# Mutating a minibinder against a JAB domain-containing protein

The starting design was a 77-residue minibinder with a long, mostly extended N-terminal segment followed by a pair of helices. Its target was a JAB domain-containing protein from Alteromonadales, possibly represented here by a single domain.

Starting design: QSKDSLVKSEDDAQSKPTYGASSPDTLADIIEDVEDALEFIGDAIEEARDAGDEEEEEYLRIIQDNLEALLALLQSQ

Target: MISFKSEDSDIRISFSAEAMNTLSSYRQTGTKTEAGGLLFAEQLYSDVIEIKCVTTPSKLDLRSRFGFKPNKRAAQKTINKFFDEGFHYIGDWHSHSQDTPIPSPKDIKTIKDIFHKSKHHLNYLVLVILSSNNDFSKTYIALTDGKDIFPCHPYTL

Modelled complex:
């Protein structure tokens, strides 16, 4: 059971088994295009934030071997549906074809733009970049307050 | 306290967020969405070219041409 801790806050991130299984099916190997989706949690006012559900690419999303852009309207519809079911949007995920992924400048700009342009009451949005490696500890996780990026690291209590 | 949690307060967790700017899907909003898609496609074309991925580049250029035609149509209204 893997948890991740931010360098600059006490926020801890974990994943449900269902979320991990869904993400693992979208690892980017070979000539596959990037996949991506949205991240949802049930409890936001907690020391540990469990990513309970993740979504998978919609047909309206734009995908290339080097980028993923969720469709804004499809994303909003999904956010509304999950909210009615008790799940809160907390960020985005996408895949990289790299063993040790890091966000590109475009990835950083994108999540910061979502933070600023969205109506929300979050202190942070979560960015998840899925590794091509099947070791889940290779997952890149960061928090952004719209100004800075705060990487998370795997840890055990 | 608020800096050490994902949400500013427990009551704020009851608010439905937007994904990007909230809008009523006006013509201007649709044009902006097509322009954003063109930016993504342009970046992806450059990345495919830099990687020498000619098949991906050709695919993306077809998408680009279609989006440019759509944009021109929308802007003529």
């Amino acid at each position: 059971m893997i948890s991740f801790k931010s360098e600059d806050s006490d926020i801890r991130i974990s994943f449900s088994a269902e979320a991990m299984n869904t993400l693992s099916s979208y690892r980017q190997t070979g000539t596959k295009t990037e996949a991506g989706g949205l991240l949802f949690a049930e409890q936001l006012y907690s020391d540990v934030i469990e990513i309970k559900c993740v979504t998978t690419p919609s047909k309206l999303d734009l995908r290339s071997r080097f980028g993923f852009k969720p469709n804004k309207r499809a994303a909003q519809k999904t956010i509304n549906k999950f909210f009615d079911e008790g799940f809160h949007y907390i960020g985005d995920w996408h895949s990289h074809s790299q063993d040790t992924p890091i966000p590109s400048p475009k990835d950083i700009k994108t999540i910061k733009d979502i933070f600023h342009k969205s109506k929300h009451h979050l202190n942070y949005l979560v960015l998840v970049i899925l590794s091509s490696n099947n070791d889940f500890s290779k997952t890149y996780i960061a928090l952004t307050d719209g100004k800075d990026i705060f990487p998370c690291h795997p840890y055990t209590l | 306290q608020s800096k050490d949690s994902l949400v500013k307060s427990e009551d704020d967790a009851q608010s439905k967020p937007t994904y990007g700017a909230s809008s009523p899907d006006t013509l201007a909003d649709i044009i902006e969405d097509v322009e954003d898609a063109l930016e993504f496609i342009g970046d992806a074309i450059e990345e495919a070219r830099d990687a020498g991925d000619e098949e991906e580049e050709e695919y993306l250029r077809i998408i680009q041409d279609n989006l440019e035609a759509l944009l021109a149509l929308l802007q003529s209204q």

All structures and binding changes described here were computed by a predictive model, not measured.

The extended segment lay across the target, with binder Leu6 and Val7 on a hydrophobic patch. Binder Tyr19 sat among target residues including Leu38, Ile79, Tyr89 and Ile114, and hydrogen-bonded to target Asp92. The binder's second and third helices covered the target stretch from Leu62 to Lys69, while their acidic residues paired with target Arg65, Lys72, Arg73 and Lys106.

Each trial was made on the best design so far, called the parent sequence, and compared with it.

## Trial 1: L6K

Binder Leu6, in the N-terminal loop, rested against target Ile49, Ile90 and Tyr124 and shared a backbone hydrogen bond with target Asn123. The prediction for L6K was no change in binding from the parent sequence, which was kept.

Lysine still bonded to Asn123 through its backbone but gave up the hydrophobic contacts. Binder Val7 picked up target Ile11 and Ile49, which may have compensated.

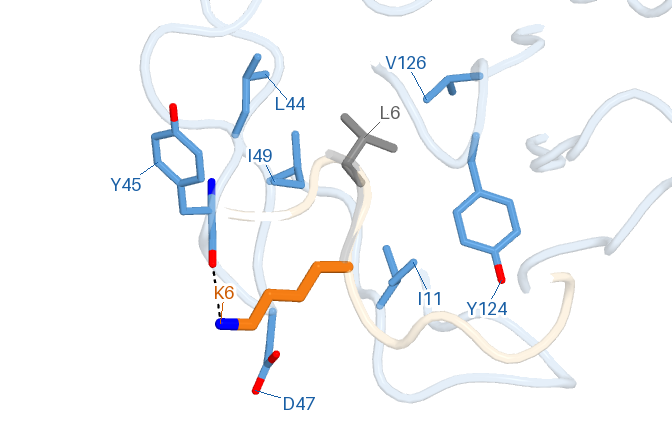
L6K, with the old side chain in gray, the new one in orange and target residues, including Ile11, Ile49 and Tyr124, in blue. Here and below, any dashes link polar atoms that lie close in one sampled model; the description keeps to bonds found in a majority of the models.

## Trial 2: K16R

Binder loop residue Lys16 lay against target Asn80 and Phe83 and formed a salt bridge with target Asp84. I'd call K16R neutral for predicted binding, and it was not carried forward.

Arginine reproduced these contacts, probably because both side chains offer a long stem ending in a positive charge.

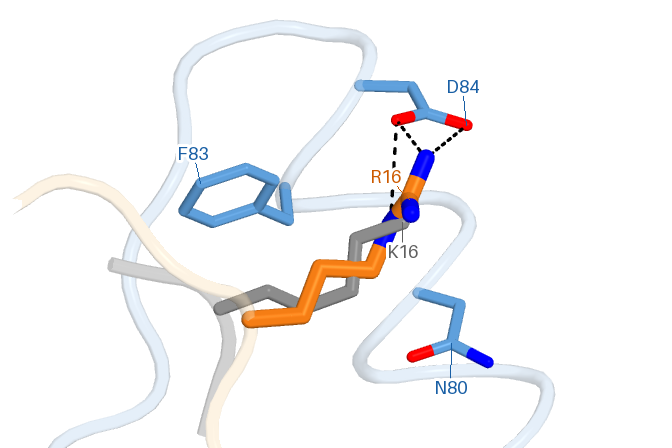
K16R with target Asn80, Phe83 and Asp84.

## Trial 3: D4F, D12A and I30Y

Binder loop residue Asp4 sat near the like charge of target Asp10. Binder Asp12, in the short first helix, touched target His121, and binder Ile30, in the second, only grazed target Arg73. As a result of D4F, D12A and I30Y, predicted affinity increased, and this variant became the parent sequence.

The new Phe4 rested on target Ser9, Ala12 kept the contact with target His121, and Tyr30 lay against target Arg73. Relief of charge repulsion and an aromatic ring beside arginine are both plausible benefits, but no mutation was tested alone.

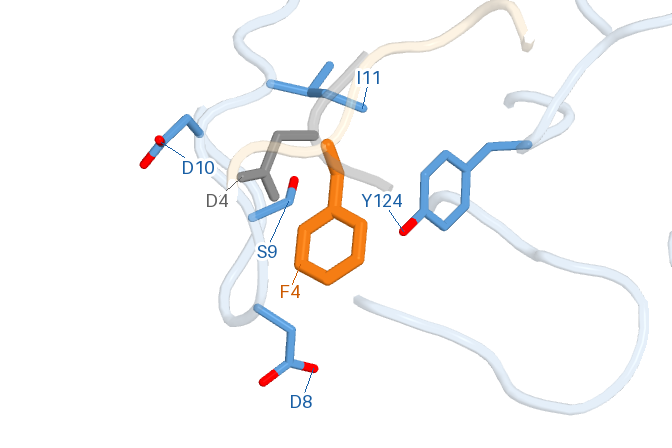
D4F with target Asp8, Ser9, Asp10, Ile11 and Tyr124.

## Trial 4: Q14F

Gln14, in the binder's first helix, had only a glancing contact with target Phe83. Given Q14F, the variant was expected to equal the parent sequence in binding, and it was set aside.

The new ring hardly reached Phe83 either, suggesting that this position was poorly placed for aromatic stacking.

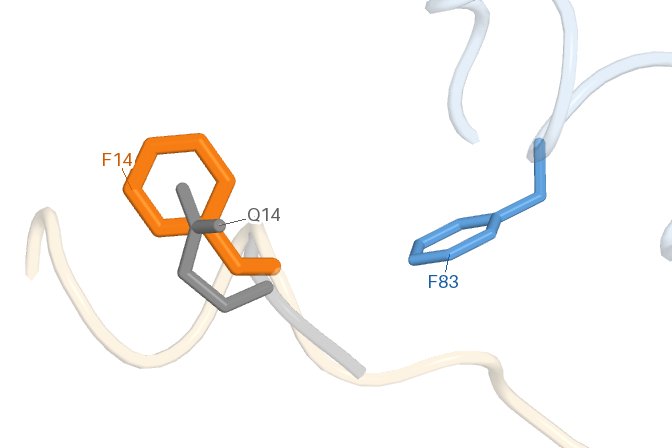
Q14F with target Phe83.

## Trial 5: K3R

Lys3, near the binder's N-terminus, brushed target Asp10. K3R made modelled binding no different, so the parent sequence stood.

Arginine found no lasting partner on the target. There was apparently little interaction here to lose.

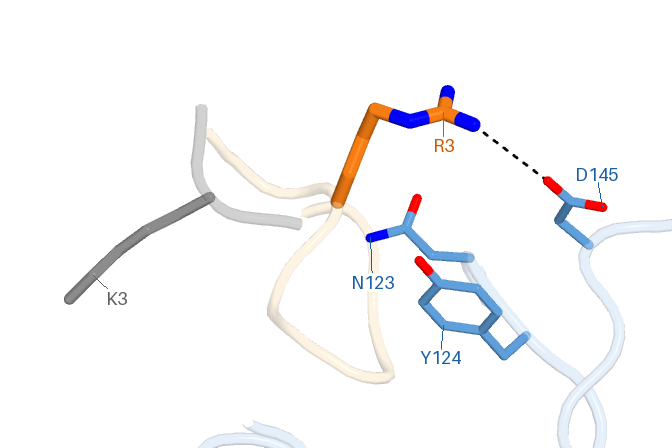
K3R, with the old binder laid onto the new pose, and target Asn123, Tyr124 and Asp145.

## Trial 6: K8S

Binder loop residue Lys8 lay along target His121 and Leu122, with a backbone-to-backbone hydrogen bond to the histidine. For K8S, the computed result was no change in binding from the parent sequence, and lysine stayed.

Serine lost the packing but kept the backbone bond and added its own hydrogen bond to the backbone of target His121. The loss and gain may have balanced.

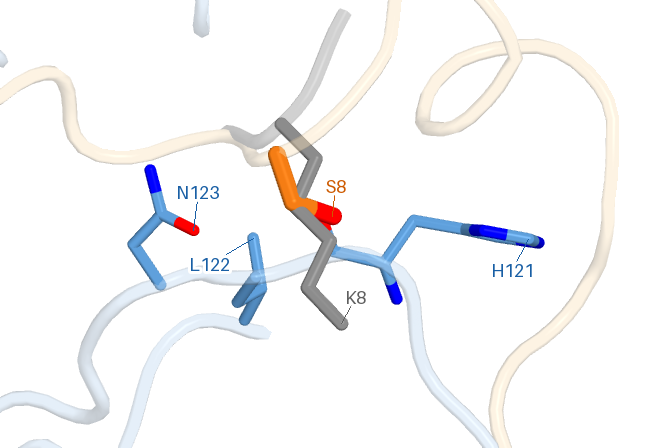
K8S with target His121, Leu122 and Asn123.

## Trial 7: L6V, A21I and A37I

Binder Leu6 touched target Ile49, Ile90 and Tyr124, and the backbone of binder loop residue Ala21 hydrogen-bonded to target Lys72. Ala37, in the binder's second helix, scarcely reached target Leu62 and Lys69. I'd call L6V, A21I and A37I together a loser for predicted binding, and none was kept.

Val6 touched target Ile11 and Ile49 but no longer Ile90 or Tyr124. Ile21 traded its hydrogen bond for packing against target Lys72, and Ile37 met target Leu62. Binder Glu56 also lost contacts with target Ser64 and Arg65. Any of these losses could have contributed, and the blame cannot be assigned to one mutation.

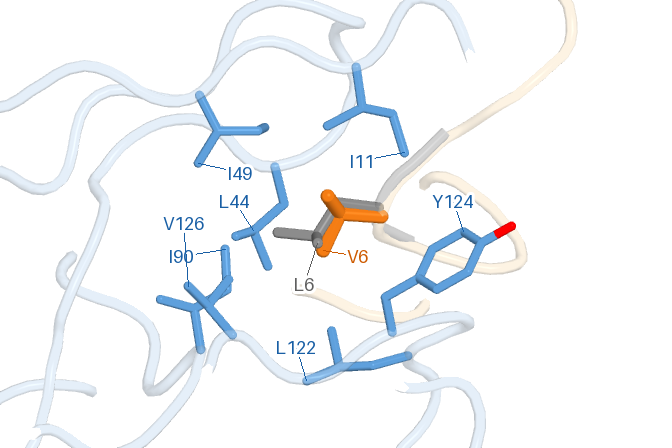
L6V with target residues including Ile11, Ile49, Ile90 and Tyr124.

## Trial 8: G20E

Gly20, directly after Tyr19 in the binder's loop, made a backbone hydrogen bond to target Ser118. As a result of G20E, computed affinity decreased, and glycine was retained.

Glutamate kept that bond and pressed against target Lys72 and Ile114 without forming a salt bridge. Nearby, binder Thr18 lost its packing against target Lys119. One possible cost was placing a carboxylate, which prefers water, against a hydrophobic side chain with no charge pairing in return.

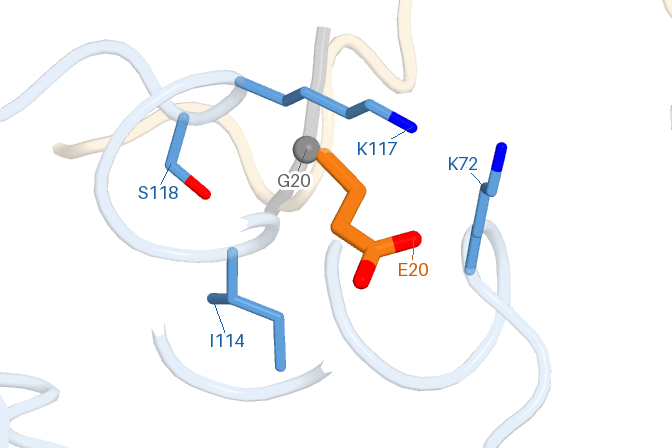
G20E with target Lys72, Ile114, Lys117 and Ser118.

## Trial 9: V7L

Binder loop residue Val7 nestled against target Leu44, Tyr45 and Leu122, and its backbone bonded to target Asn123. Given V7L, the variant was expected to match the parent sequence in binding, and it was not adopted.

Leucine kept target Leu44 and Tyr45, exchanged Leu122 for His121 and lost the backbone bond. The patch seemed to accept either aliphatic side chain.

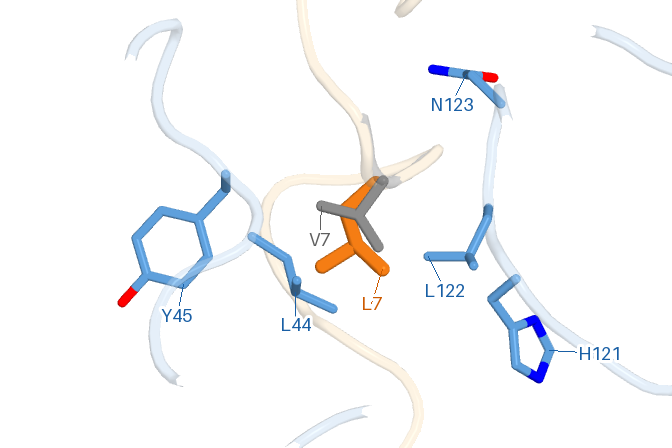
V7L with target Leu44, Tyr45, His121, Leu122 and Asn123.

## Trial 10: E10A

Glu10, in the binder's first helix, leaned on target Tyr45. E10A made predicted binding no different, leaving the parent sequence in place.

Alanine still touched Tyr45 and hydrogen-bonded to it through the backbone, while binder Val7 lost its bond to target Asn123. The glutamate's charge probably contributed little.

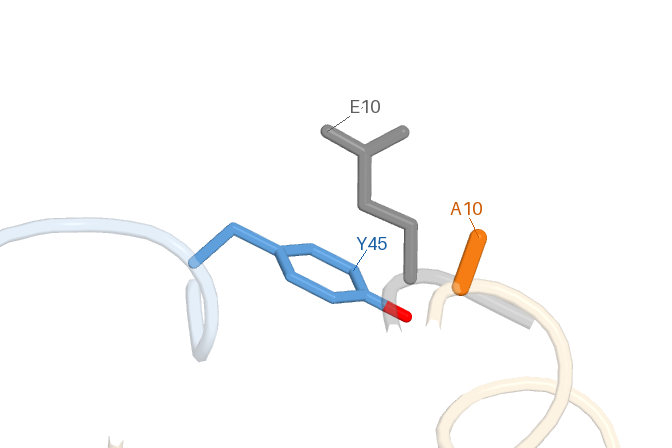
E10A with target Tyr45.

## Trial 11: D29G

Asp29, early in the binder's second helix, made only marginal contact with target Arg73. The prediction for D29G was an improvement in binding, and the variant became the new parent sequence.

Glycine itself hardly touched Arg73, and the gains lay elsewhere. Binder Ser23 now rested against that arginine, the backbone of binder Pro24 hydrogen-bonded to it, and binder Ala13 regained a backbone bond to target His88. Binder Glu10 left target Tyr45. Glycine usually destabilizes a helix, but here its small size or flexibility may have let the preceding loop settle against the target.

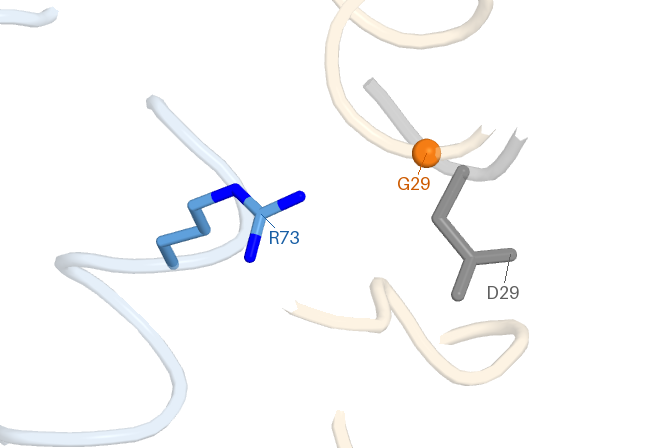
D29G with target Arg73.

## Trial 12: S22A

Binder loop residue Ser22 only skimmed target Lys72. I'd call S22A neutral for modelled binding, and serine was kept.

Alanine had no consistent target contact, although binder Glu10 returned to target Tyr45. The serine hydroxyl appeared dispensable.

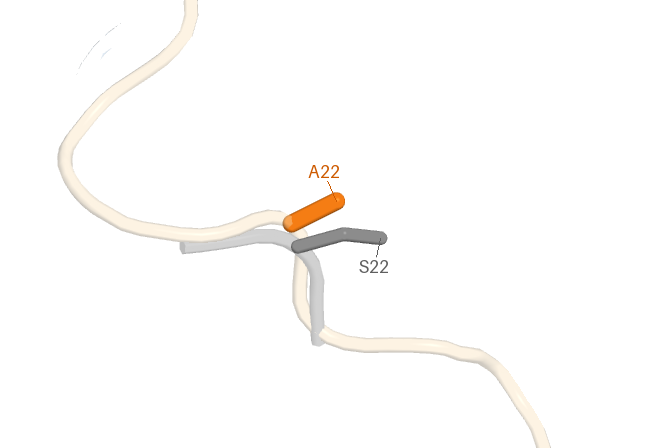
S22A, with no target residue close enough to be drawn.

## Trial 13: D43Y

Asp43, in the binder's second helix, formed a salt bridge with target Lys106. As a result of D43Y, predicted affinity decreased sharply, and the mutation was dropped.

Tyrosine lay against target Ser64 and Phe66 and hydrogen-bonded to target Lys106, but a neutral hydroxyl was probably a poor substitute for the charge pair. Farther away, binder Ala21 and Ser23 lost hydrogen bonds in the region of target Lys72 and Arg73, which may have added to the cost.

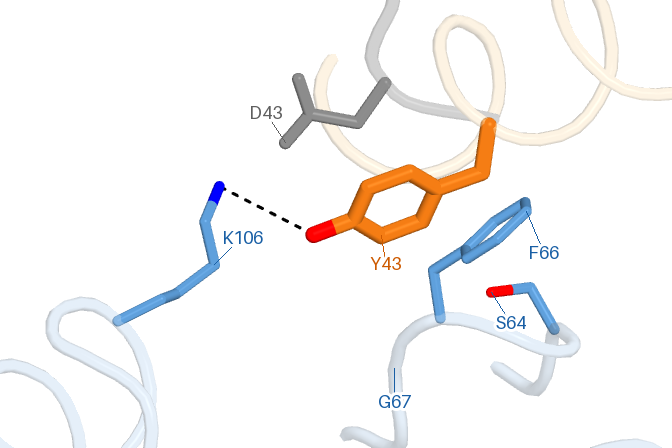
D43Y, with the old binder laid onto the new pose, and target Ser64, Phe66, Gly67 and Lys106.

## Trial 14: A44M

Ala44, in the binder's second helix, only just reached target Ser64. Given A44M, the variant was expected to surpass the parent sequence in binding, and it took over as the parent.

Methionine stretched across target Ser64, Phe66 and Gly67, and binder Glu56 gained contact with the same phenylalanine. The long, flexible, nonpolar side chain likely filled space that alanine had left open, outweighing the loss of the bond between binder Ala13 and target His88.

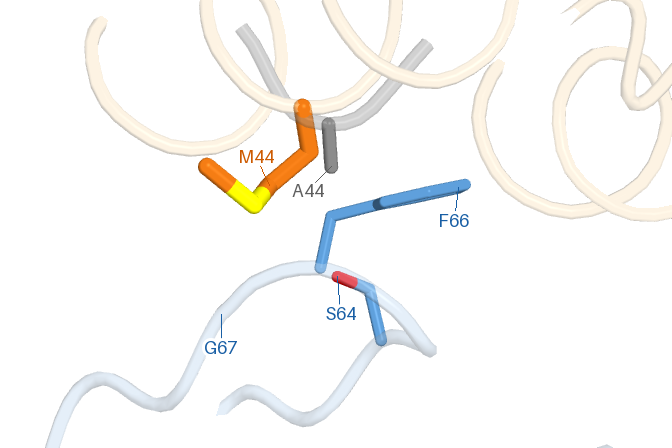
A44M with target Ser64, Phe66 and Gly67.

## Trial 15: T18E, G20L and A37Q

In the binder's loop, Thr18 hydrogen-bonded to target Ser118 and Lys119, and Gly20 to target Ser118. Binder Ala37 sat at the edge of contact with target Leu62 and Lys69. Together, T18E, G20L and A37Q made computed binding no different, and none was carried forward.

Glu18 kept its packing and backbone pairing with target Lys119 but lost threonine's other hydrogen bonds. Leu20 lay against target Lys72, Ile114 and Lys117, and Gln37 reached target Leu62. Added packing may have offset the lost bonds. At least in this combination, binder position 20 had room for a side chain, so size alone seems unlikely to explain the G20E result.

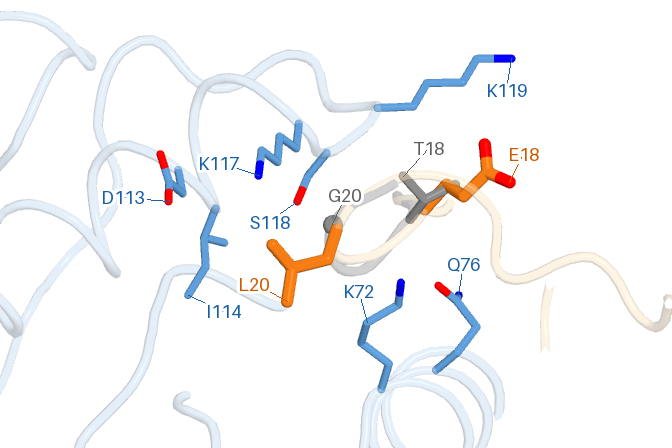
T18E and G20L with target residues including Lys72, Ile114, Lys117, Ser118 and Lys119.

## Trial 16: S22A

In the parent sequence that now carried Met44, binder Ser22 had no stable contact with the target. For S22A on this background, the computed result was no change in binding, and the parent stood.

Alanine found no partner either, consistent with a loop side chain that took little part in the interface.

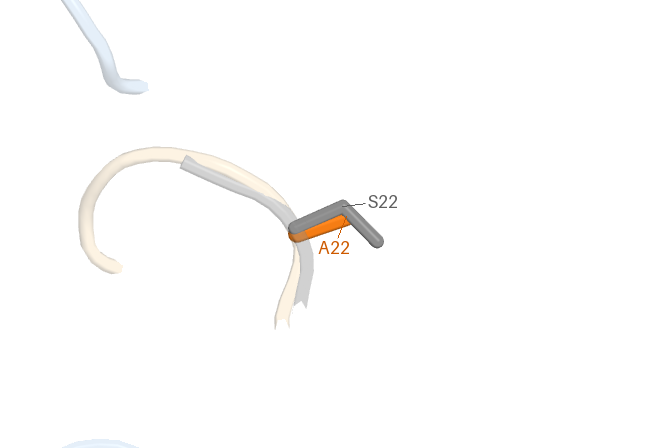
S22A, with no target residue near enough to show.

## Trial 17: L6K, G20L and Y59R

Binder Leu6 occupied the patch formed by target Ile49, Ile90 and Tyr124, and binder Gly20 bonded to target Ser118. Tyr59, in the binder's third helix, lightly touched target Arg63. I'd call the combination of L6K, G20L and Y59R neutral for predicted binding, and it was not kept.

The N-terminal segment rearranged: Lys6 moved to target His121 and Leu122, binder Val7 left target Leu44 and Tyr45, and binder Lys3 paired with target Asp10. Leu20 again met target Lys72, Ile114 and Lys117, while Arg59 hydrogen-bonded to the backbone of target Arg63. The segment may have had several comparable ways to lie, or gains from the other mutations may have masked a loss.

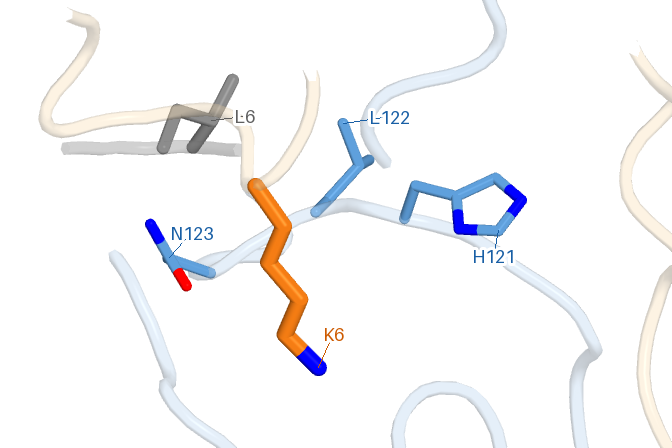
L6K, with the old binder laid onto the new pose, and target His121, Leu122 and Asn123.

## Trial 18: K16R, A37Q and D43E

Binder Lys16 and Asp43 formed salt bridges with target Asp84 and Lys106, respectively, while binder Ala37 grazed target Leu62 and Lys69. With K16R, A37Q and D43E, predicted affinity held, and the parent sequence was retained.

Both salt bridges survived. Arg16 added a hydrogen bond to target Asn80 and Gln37 touched target Leu62, with no evident net benefit. Charge seemed to matter more than exact side-chain length at the paired positions.

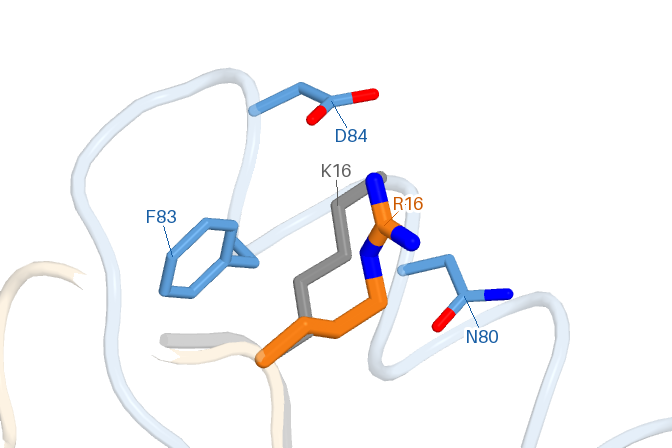
K16R beside target Asn80, Phe83 and Asp84.

## Trial 19: D43Y

Binder Asp43, now next to Met44, both lay against target Lys106 and formed a salt bridge with it. Given D43Y, the variant was expected to fall short of the parent sequence in binding, and aspartate stayed.

Tyrosine rested on target Lys106 and Lys109 but could not pair charges with them. Binder Phe40 and Met44 gained contact with target Lys106 while losing target Leu62 and Ser64, respectively. The ring sat differently than in trial 13, which points to the missing salt bridge as the likely shared cause.

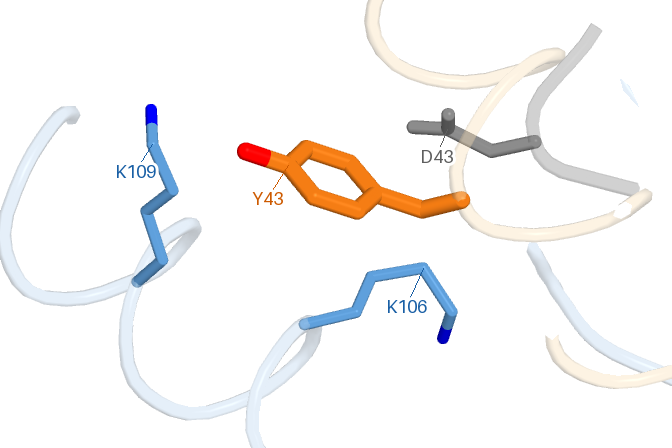
D43Y with target Lys106 and Lys109.

## The final design

The best design came from trial 14 and carried D4F, D12A, D29G, I30Y and A44M. It was predicted to bind far better than the starting design, and its interface was modelled with confidence.

Final design: QSKFSLVKSEDAAQSKPTYGASSPDTLAGYIEDVEDALEFIGDMIEEARDAGDEEEEEYLRIIQDNLEALLALLQSQ

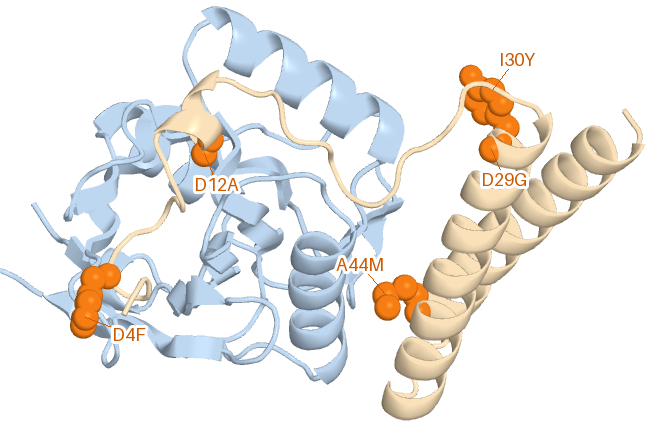
The whole final complex, with the target in pale blue, the binder in pale orange and the side chains that differ from the start as orange spheres.

## What this target wants from a binder

The predictions favored an extended segment held by backbone hydrogen bonds along target Ser118 to Asn123, together with helices covering target Leu62 to Lys69. Binder Tyr19 supplied a ring for a largely hydrophobic pocket and a hydrogen bond to target Asp92. Binder Phe40 covered target Leu62 and Phe68, and acidic binder residues at 33, 53, 55 and 56 paired with target Arg73 or Arg65. None of these positions was mutated, so their importance is inferred from contacts alone.

On the binder's second helix, the predictions favored a long nonpolar side chain, methionine, at 44, an acid at 43 facing target Lys106, and glycine at 29. Binder Phe4, Ala12 and Tyr30 were favored as a group. Either lysine or arginine served at binder position 16, opposite target Asp84, and either valine or leucine at 7. The substitutions tried singly at binder positions 3, 6, 8, 10, 14 and 22 made little predicted difference.

The predictions argued against replacing the acid at 43 with tyrosine, placing glutamate at 20, and combining L6V, A21I and A37I. Each of those variants made new contacts yet was predicted to bind worse, so added packing is best sought where it preserves existing charge pairs and hydrogen bonds and keeps unpaired charge away from hydrophobic surface.